Interviewer: What surface does the binder cover on this target, a thioredoxin-dependent peroxiredoxin from a Thermoproteota archaeon?

Designer: A patch of helices, strands and loops, with both polar and greasy side chains. Every structure and binding verdict here is computed, and none is measured.

Interviewer: The target sequence is: MSKLEEGQIAPDFEALSLLRGRVSLKDLIKSKKYLILYFYPKDDTMGCTKEACSFRDNFEALKSLNADVVGVSLDDIESHRKFASKYNLPFDLIYDEGGRISEKYGVLKSIFGKKFASRVTFIINNEGKIIKIFRKVNTSEHGKEIYEFLKNLELNK

The starting 70-residue minibinder is: MSSFASRSFFSDPFREQAQQFLKELRAAEENGTPVSEPDRAIARIILDDQDIQADLDQGDRQFLRRILRA

The two are predicted to dock like this:
């Protein structure tokens, strides 16, 4: 499996999202200085719910650091709509049909004949460069973890 | 019974498949049958993924570690 590294240009894609309709990576990186593109295995499971709620609970703080949050899983838009509504998620979710995006990002896994995105978070700047990869995630604290990283990054500008 | 555990990584159909997988591996170990490379690959995926691994109890995680060392 080819793994992306920090400093590389993030693979482009085009996909359907819950809040924006059809989007590309180029569209997503234009709105804020940082795009937090996080991959997760499946809507409405324990770990994925904890992670999404952590991003929700830190969303305004992340926005204050000029960051946007976008989640990616192989679940379709209807699943994403239910998940976001159930937990009041204020950020966008991308339908990774067939795992195409996860494969490009080197985070696609398969088990018992089913495909899933691995839990990996990429921070991508507005030039499309990967500035940080989190491959080990404490789900309940992940939003805070990202906030602290970006806060420290901005302090050292 | 709707609980926090019902939202685990393994849905009920996947949980059943995972439990059967572990049962078959334990039987293979007891019988001295070598574990196939496809099955070792599945075990590695399970142990390397923090969400999948967390769905297992400690005994099952320890068993899979032992199988992968053999």
């Amino acid at each position: 499996m080819s793994k992306l590294e920090e400093g590389q240009i993030a693979p482009d894609f085009e996909a359907l999202s819950l809040l924006r309709g059809r989007v590309s990576l180029k569209d997503l990186i234009k709105s804020k200085k940082y795009l937090i593109l996080y991959f997760y295995p499946k809507d409405d499971t324990m770990g994925c719910t904890k992670e999404a709620c952590s991003f929700r609970d830190n969303f305004e703080a992340l926005k204050s650091l000029n960051a946007d949050v976008v989640g990616v899983s192989l679940d379709d838009i209807e699943s994403h709509r239910k998940f976001a509504s159930k937990y009041n998620l204020p950020f966008d979710l991308i339908y990774d049909e067939g795992g195409r995006i996860s494969e490009k990002y080197g985070v696609l896994k398969s088990i018992f004949g089913k495909k899933f995105a691995s839990r990996v978070t990429f921070i991508i700047n507005n030039e499309g460069k990967i500035i940080k990869i989190f491959r080990k995630v404490n789900t309940s604290e992940h939003g805070k973890e990202i906030y602290e990283f970006l806060k420290n990054l901005e302090l050292n500008k | 019974m709707s609980s926090f555990a019902s939202r685990s990584f393994f849905s009920d159909p996947f949980r059943e498949q995972a439990q059967q997988f572990l049962k078959e591996l334990r039987a293979a170990e007891e019988n001295g049958t070598p574990v196939s490379e496809p099955d070792r690959a599945i075990a590695r995926i399970i142990l390397d993924d923090q969400d999948i691994q967390a769905d297992l109890d400690q005994g099952d995680r320890q068993f899979l570690r032992r199988i992968l060392r053999a």

Each trial makes swaps in the template, the best binder so far. Will A18W with I46L let it engage the target more strongly?

Designer: No, less strongly, by prediction. The swaps enlarge a side chain in the binder's first helix and reshape one in its second. Neither the start nor this variant has a reliable placement on the target, so contacts cannot explain the loss.

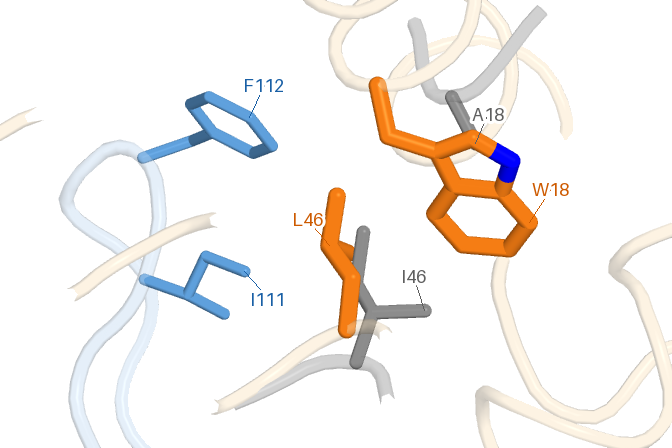
A18W and I46L near target I111 and F112, with old side chains gray, new ones orange and target residues blue. These views use one predicted model apiece and draw its polar contacts as dashes; some don't hold up in repeat predictions, and the text doesn't count them.

Interviewer: Is R7M with D51F likely to strengthen binding?

Designer: No, it probably weakens it. Charged side chains in the binder's opening loop and third helix become hydrophobic, and the pose remains uncertain. The start stays the template.

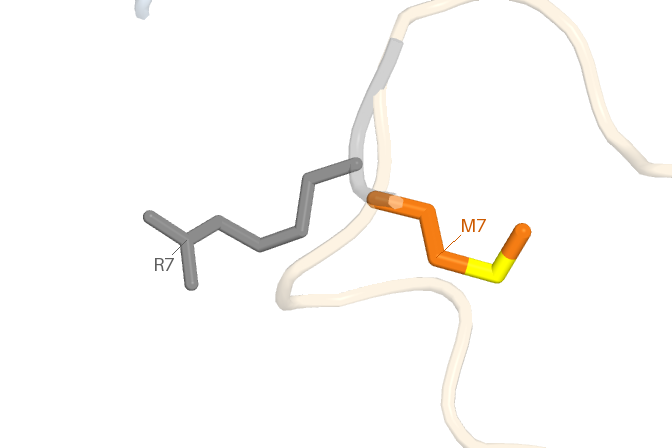
R7M, with no target residue close enough to draw.

Interviewer: Is the A43V variant a poorer binder than the template?

Designer: No, it is predicted to be better, and becomes the template. A credible pose now emerges, although V43, in the second helix, makes no consistent contact with the target. The larger side chain may help indirectly, by filling out the binder's own core.

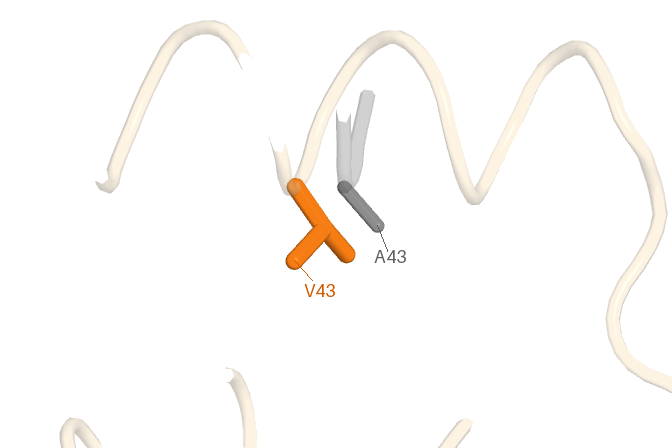
A43V, with no target residue within drawing range.

Interviewer: Will R7D, Q17R, A18L and Q62R together give stronger engagement?

Designer: Yes, the model says so, and all four carry forward. Binder position 7 trades a backbone hydrogen bond with target D44 for contact with M46. In the first helix, positions 17 and 18 lie against target F112 before and after, while 62, in the fourth, stays clear. The pose shifts, bringing binder F14 and I46 onto target I111 and moving binder F10 from F112 to F116. This trial cannot apportion the credit.

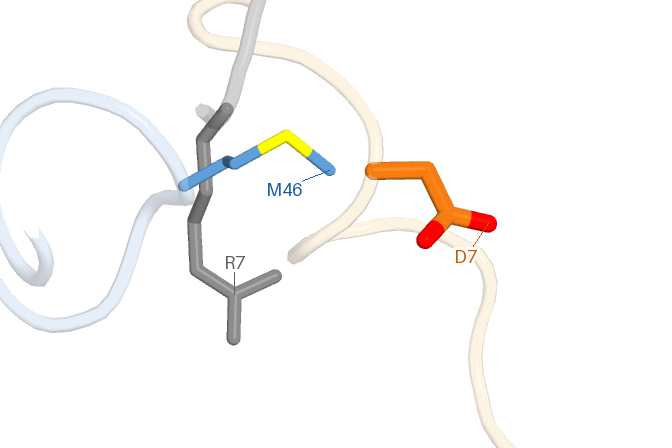
R7D beside target M46.

Interviewer: Are F10T and I45F likely to strengthen binding?

Designer: No, they probably weaken it greatly. In the template, the binder's loop residue F10 rests on target F116, and I45 in its second helix meets target I111. The variant has no dependable pose. Shrinking one hydrophobic side chain while enlarging the other may spoil the fit, though either could be responsible.

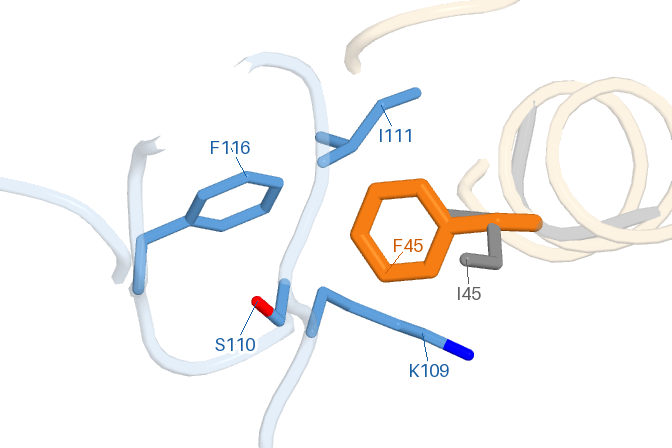
I45F near target K109, S110, I111 and F116.

Interviewer: Does going back with R17Q make a poorer binder?

Designer: Yes, a poorer one in the prediction. Both side chains touch target F112, but binder D49 loses a hydrogen bond to target S118. Arginine's long, flat-ended, positive side chain may suit the aromatic ring better than glutamine does. R17 stays.

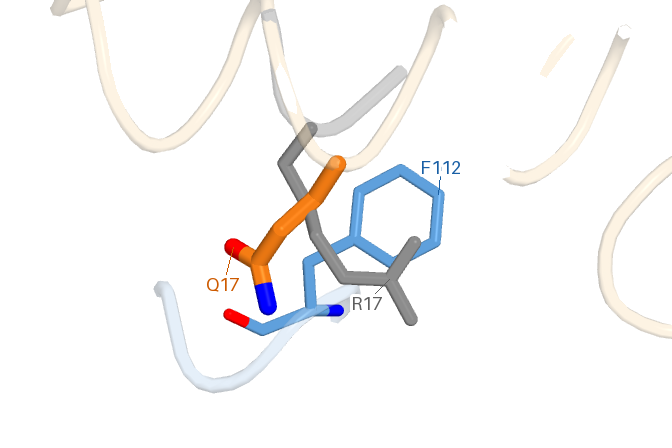
R17Q beside target F112.

Interviewer: Will F14D with I52L let the binder engage more strongly?

Designer: Yes, that is the prediction, and this is the new template. In the first helix, binder F14 touches target I111, F112 and K114, whereas D14 keeps only K114, a plausible neighbor for an acid. In the third helix, L52 keeps target F116 but lets go of I111. The pose shifts, and binder D7 gains a salt bridge with target K42 and a backbone hydrogen bond with D44. That may outweigh binder D48 losing its bridges to target K3 and K109.

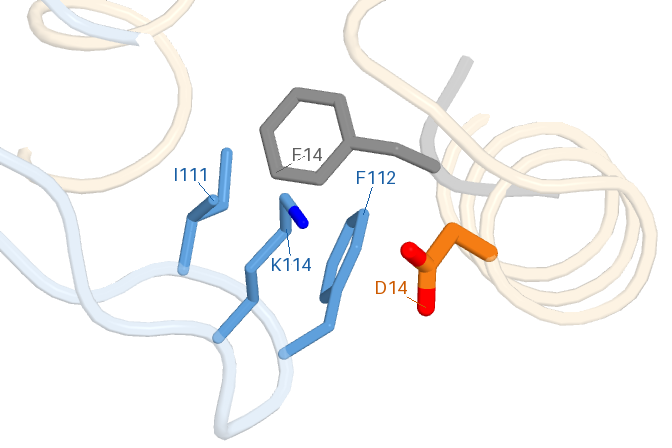
F14D near target I111, F112 and K114.

Interviewer: Is the set S6D, F9L, R17M and D51L likely to strengthen binding?

Designer: No, it probably weakens it severely, and no trustworthy pose remains. In the template, binder S6 only grazes the target, F9 nestles against target P41, K42 and F116, and R17 meets F112. Binder D51 hydrogen-bonds to target T45 and the backbone of M46, G47 and C48, and forms a salt bridge with R119. Leucine cannot supply those polar bonds, so D51L is a natural suspect, but it is not isolated.

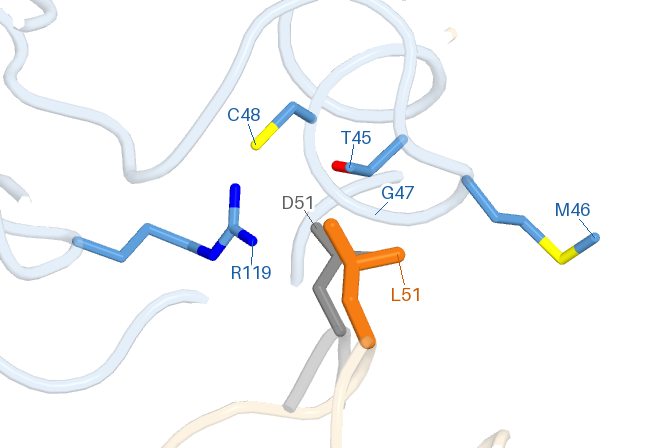
D51L near target T45, M46, G47, C48 and R119.

Interviewer: Is the D48E variant a poorer binder?

Designer: No, it is predicted to be equivalent, so the template stands. Binder D48, in the second helix, has a salt bridge with target K136, while the longer glutamate merely brushes K109. That bridge seems dispensable.

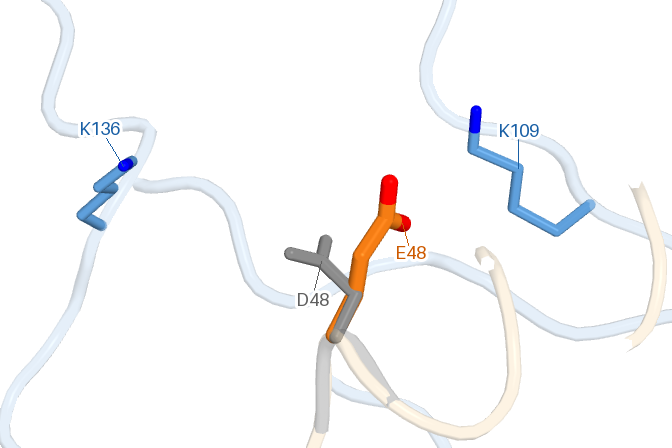
D48E with target K109 and K136.

Interviewer: Will F10L, T33R, P38E and D48E bring stronger engagement?

Designer: No, far weaker, as modelled. Binder F10 lies against target I111 and F112, but leucine holds neither. Positions 33 and 38 stay off the target, and E48 again skims K109. The pose moves, and binder D7 loses target K42 and D44. Since D48E alone is neutral, losing the ring is a plausible cause, although the other swaps could disturb the fold.

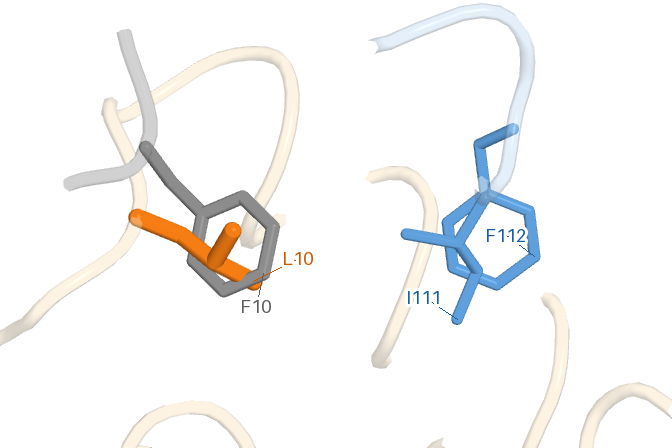
F10L near target I111 and F112.

Interviewer: Are F4V, A5G, R17V and L52I likely to strengthen binding?

Designer: No, they probably weaken it. In the binder's opening loop, V4 newly reaches target M46, G5 makes glancing contacts, and S6 gains hydrogen bonds to target D44. V17 still touches target F112, and I52 adds I111 to F116. However, binder I42 and I46 both come off target I111, so the new contacts may cost more useful packing.

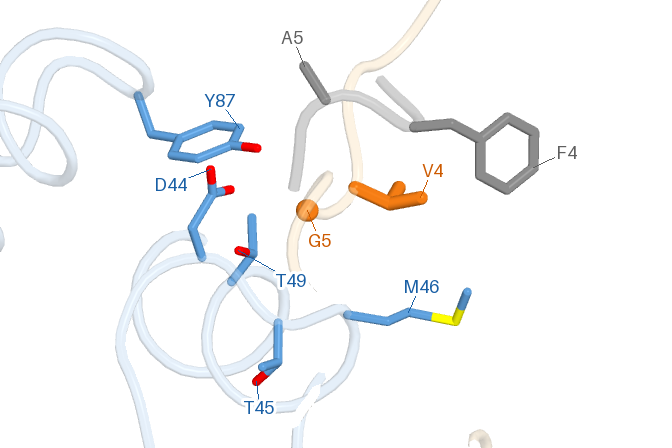
A5G and F4V near target D44, T45, M46, T49 and Y87.

Interviewer: Do R17E and F21R make a poorer binder?

Designer: Yes, a much poorer one by prediction. Both first-helix positions touch target F112 in the template. E17 still does, with its charge reversed, but R21 has no lasting contact, and binder I42 loses target I111. The pair probably dismantles part of the pocket around F112.

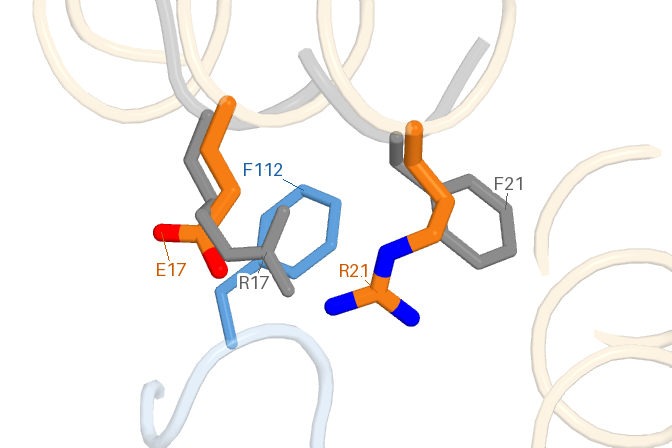
R17E and F21R beside target F112.

Interviewer: Will F10Y with I45V let the binder engage more strongly?

Designer: No, far less strongly in the model, which cannot settle on a pose. In the template, binder F10 meets target I111 and F112, and I45 meets F116. These swaps only add a hydroxyl and remove a methyl group, which suggests that at least one position needs a close fit.

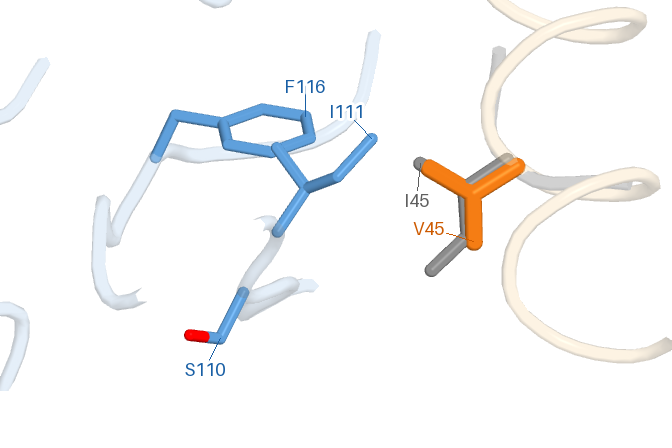
I45V near target S110, I111 and F116.

Interviewer: Is D14L likely to strengthen binding?

Designer: No, it probably weakens it. Binder D14 sits against target K114, whereas leucine contacts F112. The pose shifts, and despite a new salt bridge from binder D48 to target K109, binder D7 loses K42 and D44. As with phenylalanine earlier, a hydrophobic residue here seems to favor a less useful pose.

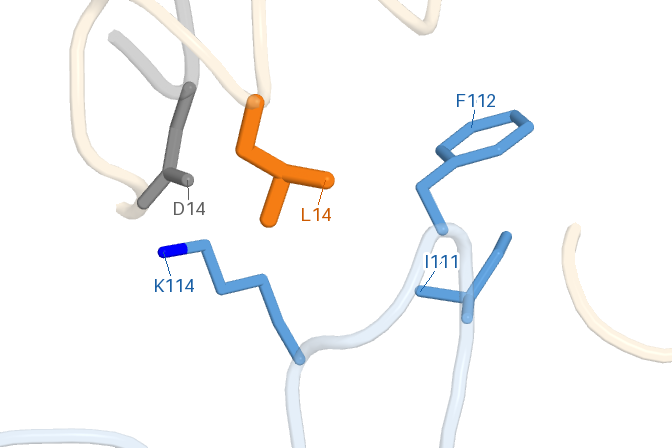
D14L near target I111, F112 and K114.

Interviewer: Is the A5H variant a poorer binder?

Designer: No, the prediction is about equal, and the swap is not kept. Binder A5 lightly touches target D44 and K86, while H5 makes a backbone hydrogen bond with K86. Binder D7 also comes close to the like charge of target D44, which may offset any gain.

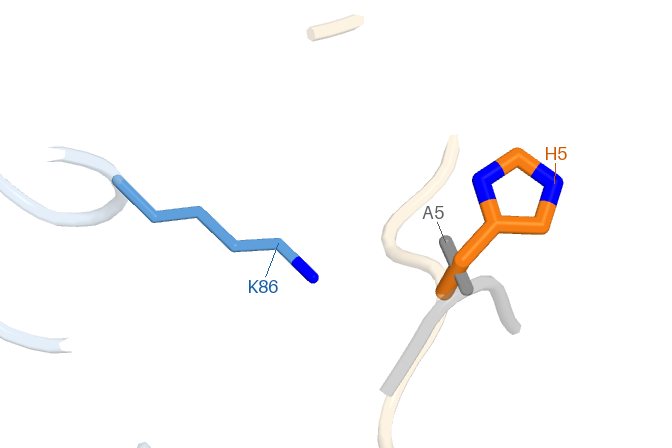
A5H beside target K86.

Interviewer: Will D49L with Q50H give stronger engagement?

Designer: No, predicted binding is far weaker. The binder's loop residue D49 gives up its salt bridge with target R119 for leucine contacts with P41 and F116. At the start of the third helix, Q50 touches target G47 and hydrogen-bonds to T139, and histidine keeps neither. Binder D7 and S8 also lose their bonds to target K42. Hydrophobic contact apparently cannot replace this polar network.

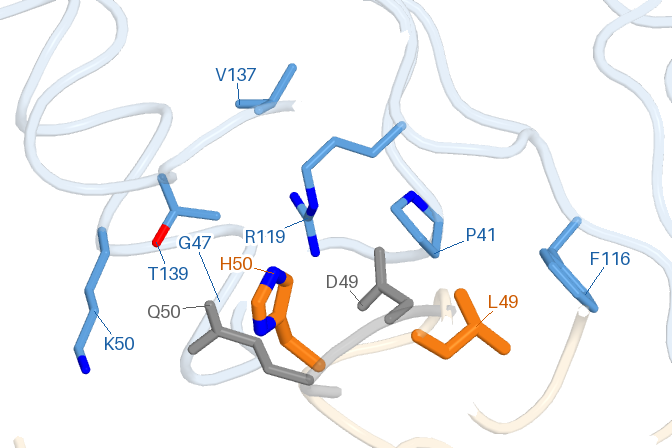
D49L and Q50H near target P41, G47, F116, R119 and T139.

Interviewer: Are M1G and I42T likely to strengthen binding?

Designer: Yes, likely, and both are kept. Binder position 1 stays off the target either way, and T42 in the second helix touches target I111 and F112 just as isoleucine does. The contacts do not explain the gain.

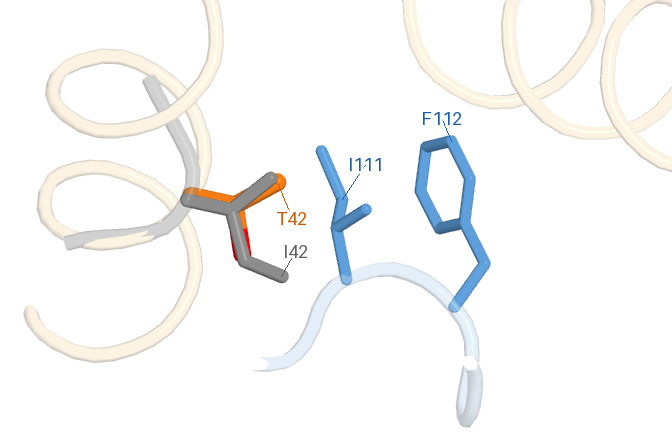
I42T beside target I111 and F112.

Interviewer: Which design comes out best overall?

Designer: That last one, which has a confidently modelled interface and is predicted to bind far better than the start. It carries M1G, R7D, F14D, Q17R, A18L, I42T, A43V, I52L and Q62R.

Its sequence is: GSSFASDSFFSDPDRERLQQFLKELRAAEENGTPVSEPDRATVRIILDDQDLQADLDQGDRRFLRRILRA

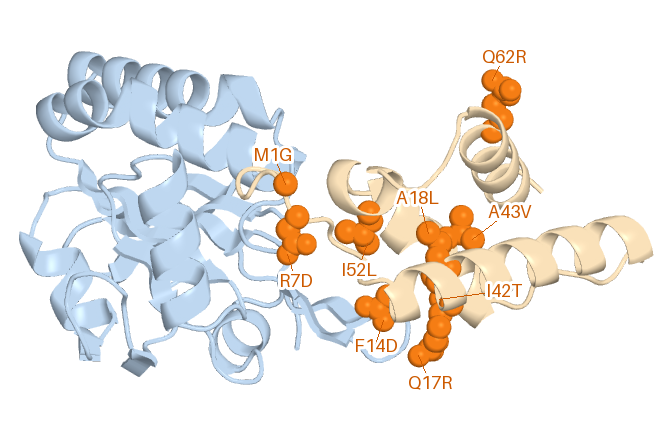
The final complex, with the target pale blue, the binder pale orange and side chains that differ from the start as orange spheres.

Interviewer: What does this target want from a binder?

Designer: The predictions favor a fitted, largely hydrophobic cradle for target I111, F112 and F116. The binder supplies rings at F9, F10 and F21, aliphatic side chains at L18, I45, I46 and L52, and a small threonine at 42. Arginine is favored over glutamine at 17, where it meets target F112 and hydrogen-bonds to its backbone, and aspartate over leucine at 14.

They also favor polar anchors. Binder D51 holds the target's T45 to C48 stretch and joins D49 in pairing with target R119. Binder Q50 bonds to target T139, and binder D7 ties down target K42 and D44.

Binder positions 5 and 48 tolerate the swaps tried singly. The predictions argue against making the acidic anchors greasy, putting charge at 21, or altering F10 and I45, although those warnings come from combined swaps.